A binder for this site on the 10 kDa chaperonin of Oomycota faced a mixed chemical problem. Across loops and strands, hydrophobic side chains lay beside lysines and arginines, so the binder had to cover nonpolar surface without stranding nearby charges. All structures and binding outcomes described here were computed, and none was measured experimentally.

Target sequence: MSSLRKLVPFGNRVLVKRFEAVAKTASGIYLPDAESKQQNEGEVVAVGPGARAPDGTLIPAQSAVGDKVLLPEYGGSSVKLGDKELFLFRDEDILGKLE

Starting binder sequence: SSRVEELLERIRGIEGISEHDAQDAVDFFEHLKKNVEEYDREDVKAYVTVEAKFLDGASPKNKKRFVELAKQAVDAIFNQ

The predicted pose of the binder on its target:
């Protein structure tokens, strides 16, 4: 857990742990399912330093570690770190914060 | 290590990788050096491969070159 929070993504990328579909779409059965929209929510586990403006100024990511976020259906790239599957997104592609 | 520094300089020289992207990579490898015991070697290699997809200025050939050099830098850090 703590090691995942220490990883620093490049630039404006954020690492997100997607919530499991079973917890949200459950009709009582665990099922990995590509069509589940409930897998479009997750928690930010690491945040990069931000993007650079044309003048070189650092623009920090809007997301923060611990934020619960709504994710696009596509656009994330899966990464396995330890036993955990995480997803790398550009901060600007995060659809919104939850709660 | 001088091997890691050599590899990072070669990464900076890849056409299409901006100075900003190169600095982000350097910062990542500095983090990795300080925290190597927190990570699995193959996981970090997979991670840098995914990050290459976000190097928007680089051609596919140069993204592949980045991955090759980055994986070597990972190995150099873990082998120390």
């Amino acid at each position: 857990m703590s090691s995942l929070r220490k990883l620093v993504p490049f630039g404006n990328r954020v690492l997100v742990k997607r919530f499991e579909a079973v917890a949200k779409t459950a009709s009582g059965i665990y099922l990995p399912d590509a069509e589940s929209k409930q897998q479009n929510e997750g928690e930010v586990v690491a945040v990069g330093p931000g993007a650079r403006a044309p003048d070189g100024t650092l623009i920090p990511a809007q997301s923060a570690v611990g934020d619960k976020v709504l994710l696009p259906e596509y656009g994330g790239s899966s990464v396995k770190l330890g036993d955990k599957e995480l997803f790398l997104f550009r901060d600007e592609d995060i659809l919104g914060k939850l709660e | 290590s001088s091997r890691v520094e050599e590899l990072l300089e070669r990464i900076r020289g890849i056409e299409g990788i901006s100075e900003h992207d190169a600095q982000d990579a350097v910062d990542f490898f500095e983090h990795l050096k300080k925290n190597v015991e927190e990570y699995d070697r193959e996981d970090v290699k997979a991670y840098v491969t995914v990050e290459a997809k976000f190097l928007d200025g680089a051609s596919p050939k140069n993204k592949k070159r980045f991955v090759e050099l980055a994986k070597q830098a990972v190995d150099a850090i873990f082998n120390q």

The starting binder, a helical protein of 80 residues, met the target mainly through its second and third helices. Each design was built on and compared with the template, meaning the best binder so far, and its changes were kept only if it was predicted to be better.

## Design 1: position 54

Our model suggested that Phe54Trp, in helix 3, hindered recognition of the target. Like phenylalanine, tryptophan rested against target Arg13, Leu88 and Arg90, and it added a backbone hydrogen bond to Arg13. However, binder Tyr47 lost target Leu7, so accommodating the larger ring may have disturbed packing elsewhere.

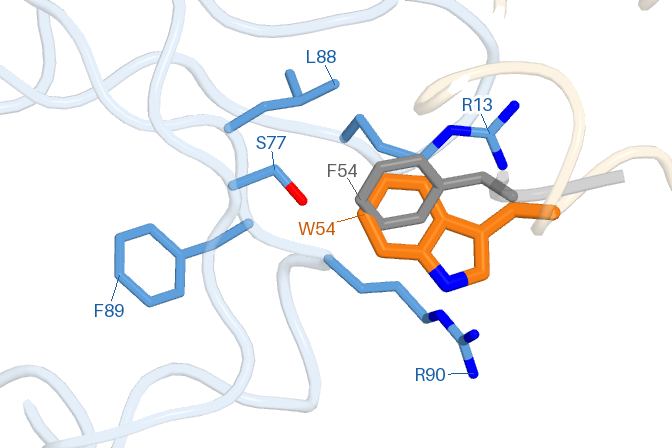
Phe54Trp beside target Arg13, Leu88 and Arg90, with the old side chain gray, the new one orange and target residues blue. Throughout, dashed lines are the polar contacts of just the one model drawn; the discussion ignores those that don't recur across predictions.

## Design 2: positions 25 and 38

For predicted binding, Ala25Ile with Glu38Gln, both in helix 2, was inconsequential. Isoleucine lay against target Phe10 as alanine had, while neutral glutamine gave up the salt bridge to target Lys6. A new bridge from binder Asp27 to target Arg52 may have compensated.

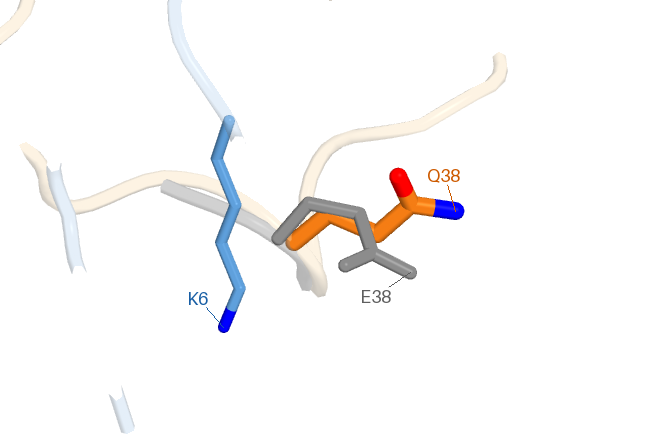
Glu38Gln near target Lys6, with the old binder laid onto the new pose.

## Design 3: positions 28 and 51

Phe28Ile with Glu51Phe was computed to bind far more weakly, and the complex could not be placed reliably. In the template, binder Phe28 had covered target Leu7 and Phe10, while Glu51 had bonded to the Phe10 backbone and paired with target Arg13. Phenylalanine could supply neither polar interaction, although either change might have been responsible.

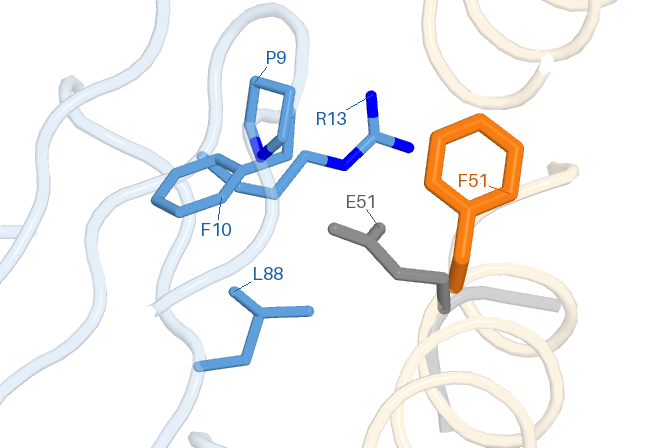
Glu51Phe with target Pro9, Phe10, Arg13 and Leu88.

## Design 4: positions 24 and 43

The Asp24Glu, Asp43Ala variant behaved in the model much like the template, despite a shifted pose. Glu24 exchanged a hydrogen bond to the target Gly11 backbone for a salt bridge with target Arg13. Ala43 lost the bond to the target Gly82 backbone and only grazed Leu81. Gains and losses apparently balanced.

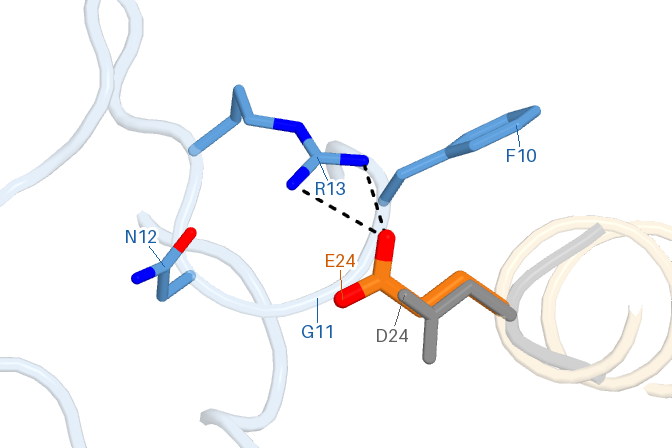
Asp24Glu near target Phe10, Gly11 and Arg13, with the old binder laid onto the new pose.

## Design 5: positions 31 and 43

His31Glu with Asp43Glu was predicted to give a better binder, and this became the template. Glu31 made no lasting contact where histidine had touched target Lys6. The longer Glu43 stayed against target Leu81 and hydrogen bonded to Ser2 instead of Gly82, while binder Tyr47 gained packing and a hydrogen bond with target Phe10. Extra negative charge may have suited this basic surface, but neither change was tested alone.

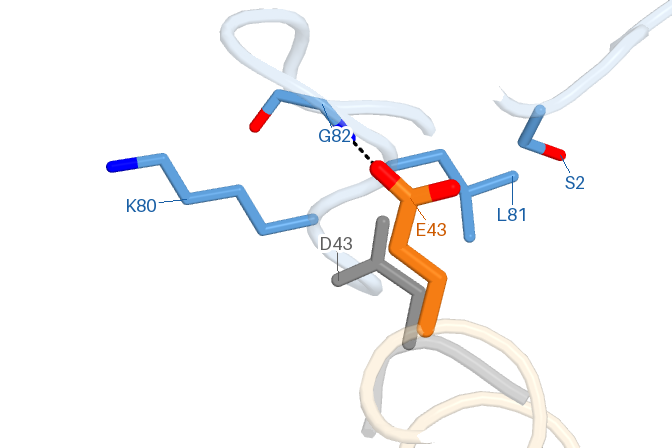
Asp43Glu with target Ser2, Leu81 and Gly82.

## Design 6: positions 24, 38 and 51

Our model suggested that combining Asp24Phe, Glu38Arg and Glu51Asp hindered recognition. Phe24 spread over target Phe10, Gly11 and Pro49 but could not hydrogen bond as aspartate had. Arg38 replaced a salt bridge with a like charge near target Lys6. The shorter Asp51 kept target Arg13 but lost the Phe10 backbone bond. Added nonpolar contact seemingly failed to repay these polar losses.

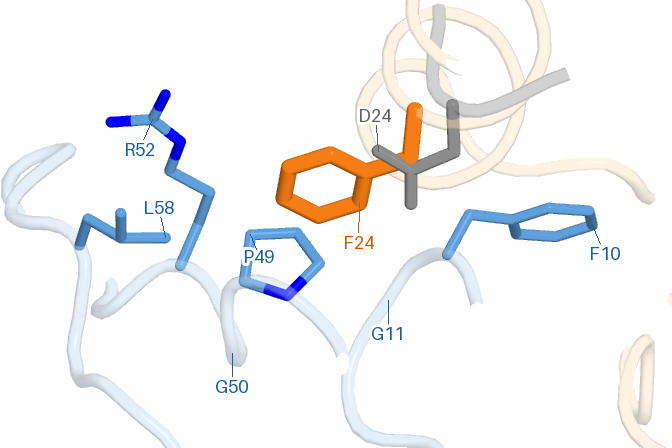
Asp24Phe with target Phe10, Gly11 and Pro49.

## Design 7: position 25

For predicted binding, Ala25Ser was beneficial, and it was carried forward. Serine only brushed target Phe10, against which alanine had packed. The gains lay farther along helix 2, where binder Glu31 now paired with target Lys6 and touched Val8, and binder Glu38 formed a backbone-to-backbone hydrogen bond with Lys6. The benefit was probably indirect, arising from how the helix settled.

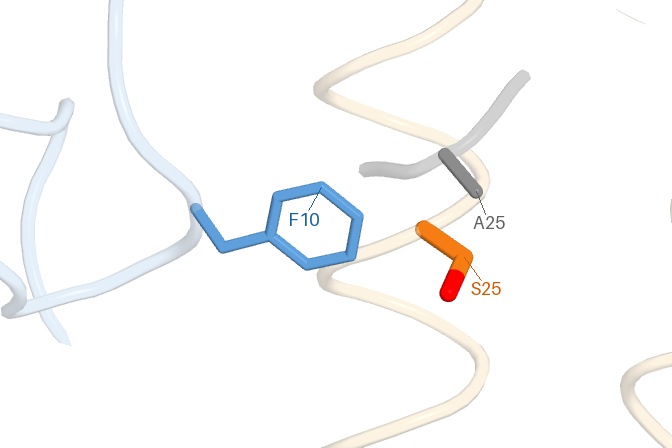
Ala25Ser beside target Phe10.

## Design 8: position 25

Ser25Val was computed to bind far more weakly. Valine restored packing on target Phe10, but binder Phe66 lost that ring and Glu38 lost its backbone bond to target Lys6. Bulk alone was an inadequate explanation, since isoleucine had been tolerated in design 2, albeit in a different background.

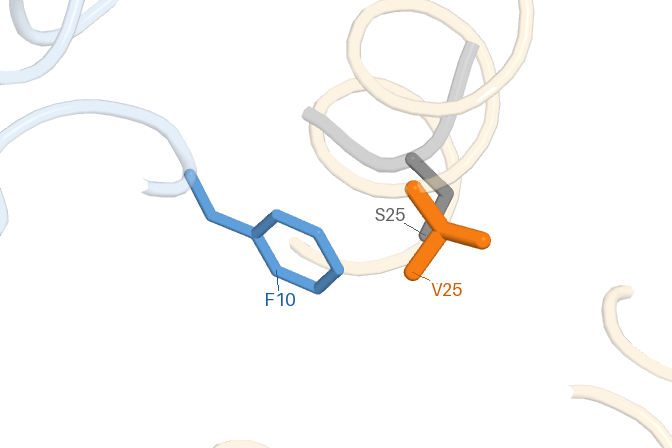
Ser25Val beside target Phe10.

## Design 9: positions 17, 46 and 50

The Ile17Phe, Ala46Ile, Val50Ile variant behaved in the model as a severely compromised binder. Loop position 17 remained off the interface, Ile46 lost alanine's faint contact with target Val79, Lys80 and Leu81, and Ile50 met the same target residues as valine. Meanwhile, binder Asp27 and Glu31 lost their salt bridges to target Arg52 and Lys6. The damage could not be assigned to one change.

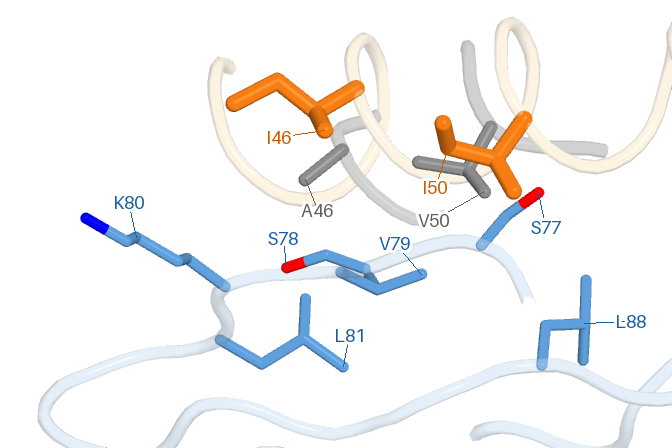
Val50Ile and Ala46Ile against target Ser77 to Leu81 and Leu88.

## Design 10: positions 27 and 46

Asp27Ser with Ala46Asn was predicted to give a poorer binder than the template. Short, neutral serine abandoned target Arg52, and asparagine merely skimmed the target strand from Ser78 to Lys80. Binder Glu31 also let go of target Lys6, making lost charge pairing a plausible cause.

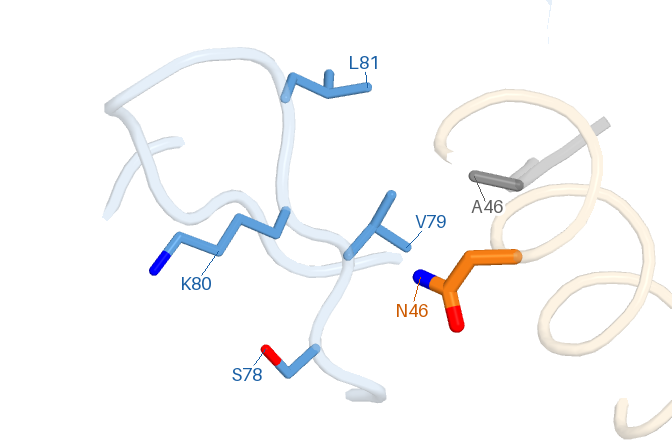
Ala46Asn beside target Ser78, Val79, Lys80 and Leu81.

## Design 11: positions 20 and 28

Our model suggested that His20Ala with Phe28Arg greatly hindered recognition. Ala20 packed on target Arg52, which histidine had scarcely reached. Arg28 kept the ring's contacts with target Val8 and Phe10, and added Pro49 and a hydrogen bond to the Val8 backbone. Yet binder Asp24 and Asp27 lost their bridges to target Arg13 and Arg52, perhaps because a cation fitted poorly on this nonpolar patch near target arginines.

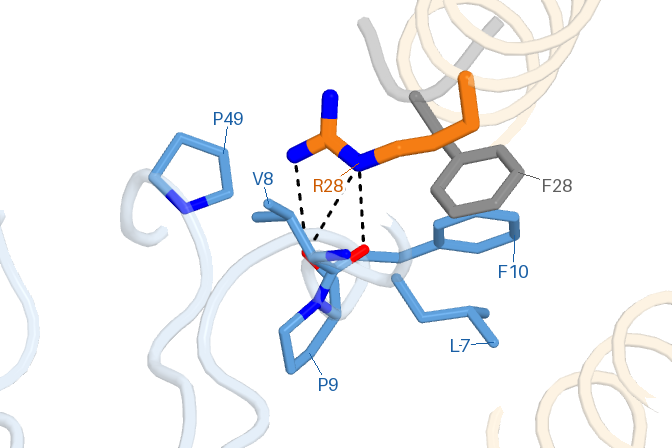
Phe28Arg with target Val8, Phe10 and Pro49.

## Design 12: positions 24, 28 and 37

For predicted binding, the combination of Asp24Asn, Phe28Met and Glu37Asp was very harmful. Uncharged Asn24 forfeited the salt bridge to target Arg13, Met28 kept target Phe10 but lost Val8, and Asp37 lost a marginal contact with target Arg5. Bridges to target Arg52 and Lys6 also broke, suggesting that helix 2 had loosened as a whole.

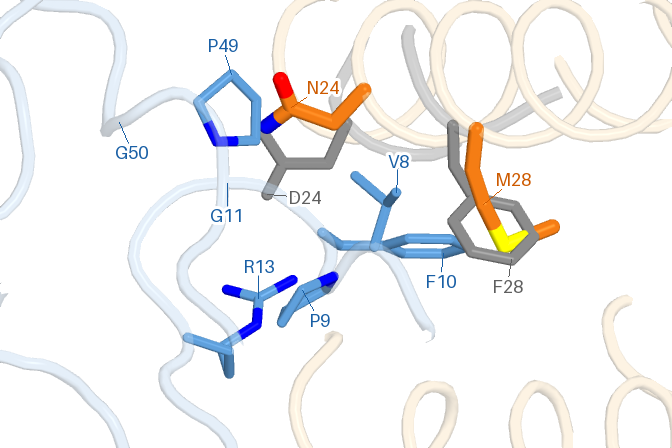
Asp24Asn and Phe28Met with target Val8, Phe10, Gly11 and Arg13.

## Design 13: positions 38, 43 and 66

Glu38Met, Glu43Gln and Phe66Tyr together were computed to bind far more weakly. Met38 left target Lys6 for Arg5, surrendering both salt bridge and backbone bond. Gln43 kept target Leu81 but lost the template's bond to Gly82, and Tyr66, in helix 4, withdrew almost entirely from target Phe10. Removing acids while loosening the packing around that ring may have compounded the cost.

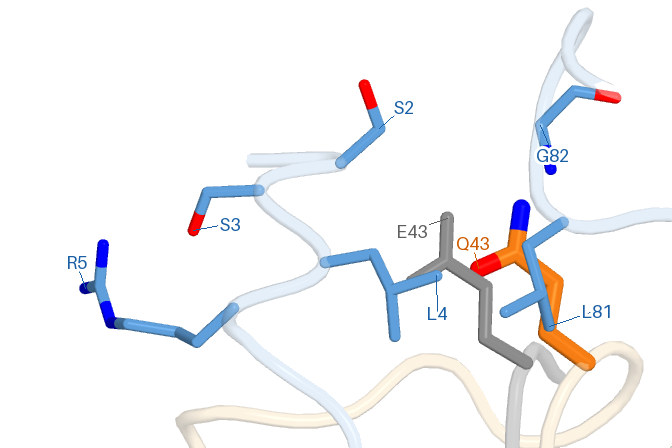
Glu43Gln with target Arg5, Leu81 and Gly82.

## Design 14: position 53

The Lys53Thr variant behaved in the model as the template's equal and was not retained. Threonine, in helix 3, hydrogen bonded to target Ser77, which lysine had hardly touched. Such a bond may gain little when it merely replaces bonds to water.

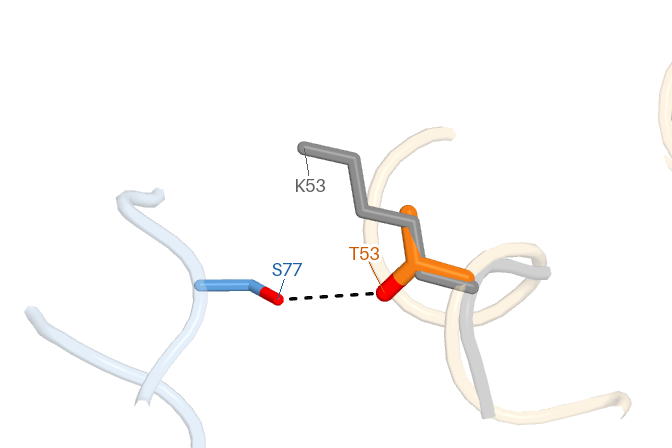
Lys53Thr beside target Ser77.

## Design 15: position 46

Ala46His was predicted to give a much poorer binder. Histidine engaged the target more closely than alanine, packing on Val79 and Lys80 and bonding to the Lys80 backbone. However, binder Glu31 and Glu38 both lost their salt bridges to target Lys6. The local gain may have pulled the binder away from more valuable interactions.

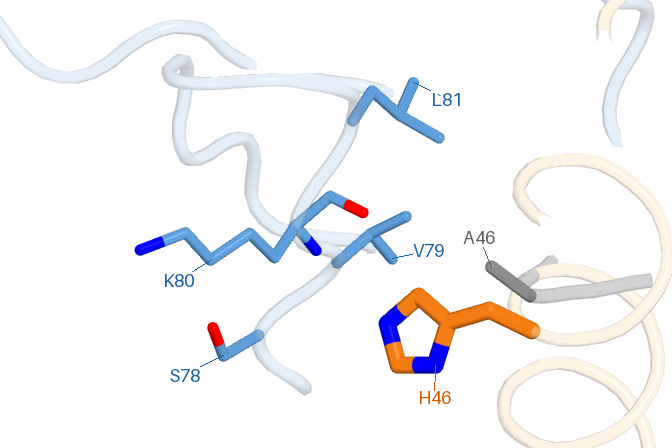
Ala46His against target Val79, Lys80 and Leu81.

## Design 16: positions 20, 46 and 47

Our model suggested that His20Gln, Ala46Ile and Tyr47Leu together greatly enhanced recognition, and all were kept. Gln20 stayed peripheral, near target Arg52, while Ile46 now packed on target Leu81. Leu47 retained target Leu7 and Pro9 but relinquished tyrosine's contacts with Phe10 and Leu88, and binder Val48 reached Phe10 instead. Since Ile46 had made no steady contact in design 9, the smaller neighbour at 47 may have let helix 3 seat differently, although no variant isolated this effect.

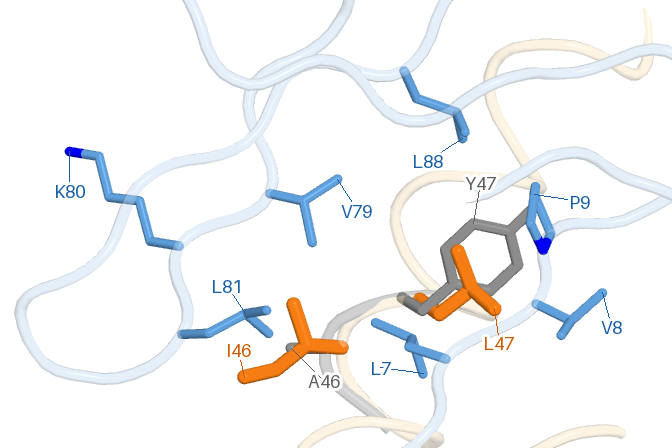
Tyr47Leu and Ala46Ile with target Leu7, Pro9, Leu81 and Leu88.

## What the predictions favored

Design 16 was the best overall, with a confidently modelled interface and far better predicted binding than the start. It carried His20Gln, Ala25Ser, His31Glu, Asp43Glu, Ala46Ile and Tyr47Leu.

Final binder sequence: SSRVEELLERIRGIEGISEQDAQDSVDFFEELKKNVEEYDREEVKILVTVEAKFLDGASPKNKKRFVELAKQAVDAIFNQ

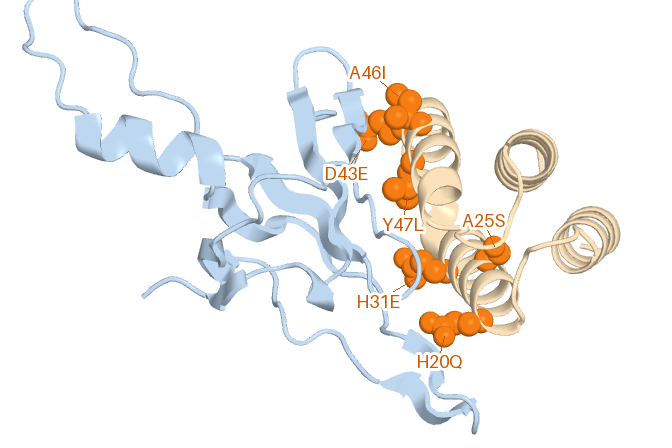
The final complex, with the target pale blue, the binder pale orange and side chains differing from the start as orange spheres.

The predictions favored a nonpolar centre bordered by acids. Binder Phe28, Val48 and Phe66 gathered around target Phe10, and every design replacing Phe28 fared far worse, though always alongside other changes. Aliphatic residues at binder positions 46, 47 and 50 covered target Leu81, Leu7, Pro9, Val79 and Leu88, while phenylalanine suited position 54 better than tryptophan.

Around this centre, binder Asp24 and Glu51 paired with target Arg13, Asp27 with Arg52, Glu31 and Glu38 with Lys6, and Asp56 with Arg90. Glu51 also reached the target Phe10 backbone, and serine was preferred to alanine or valine at binder position 25.

The predictions argued against histidine at 46, and more tentatively against arginine at 28 or 38 and against stripping acids from helix 2. Above all, they disfavored changes that added a local contact while breaking the salt bridges along that helix.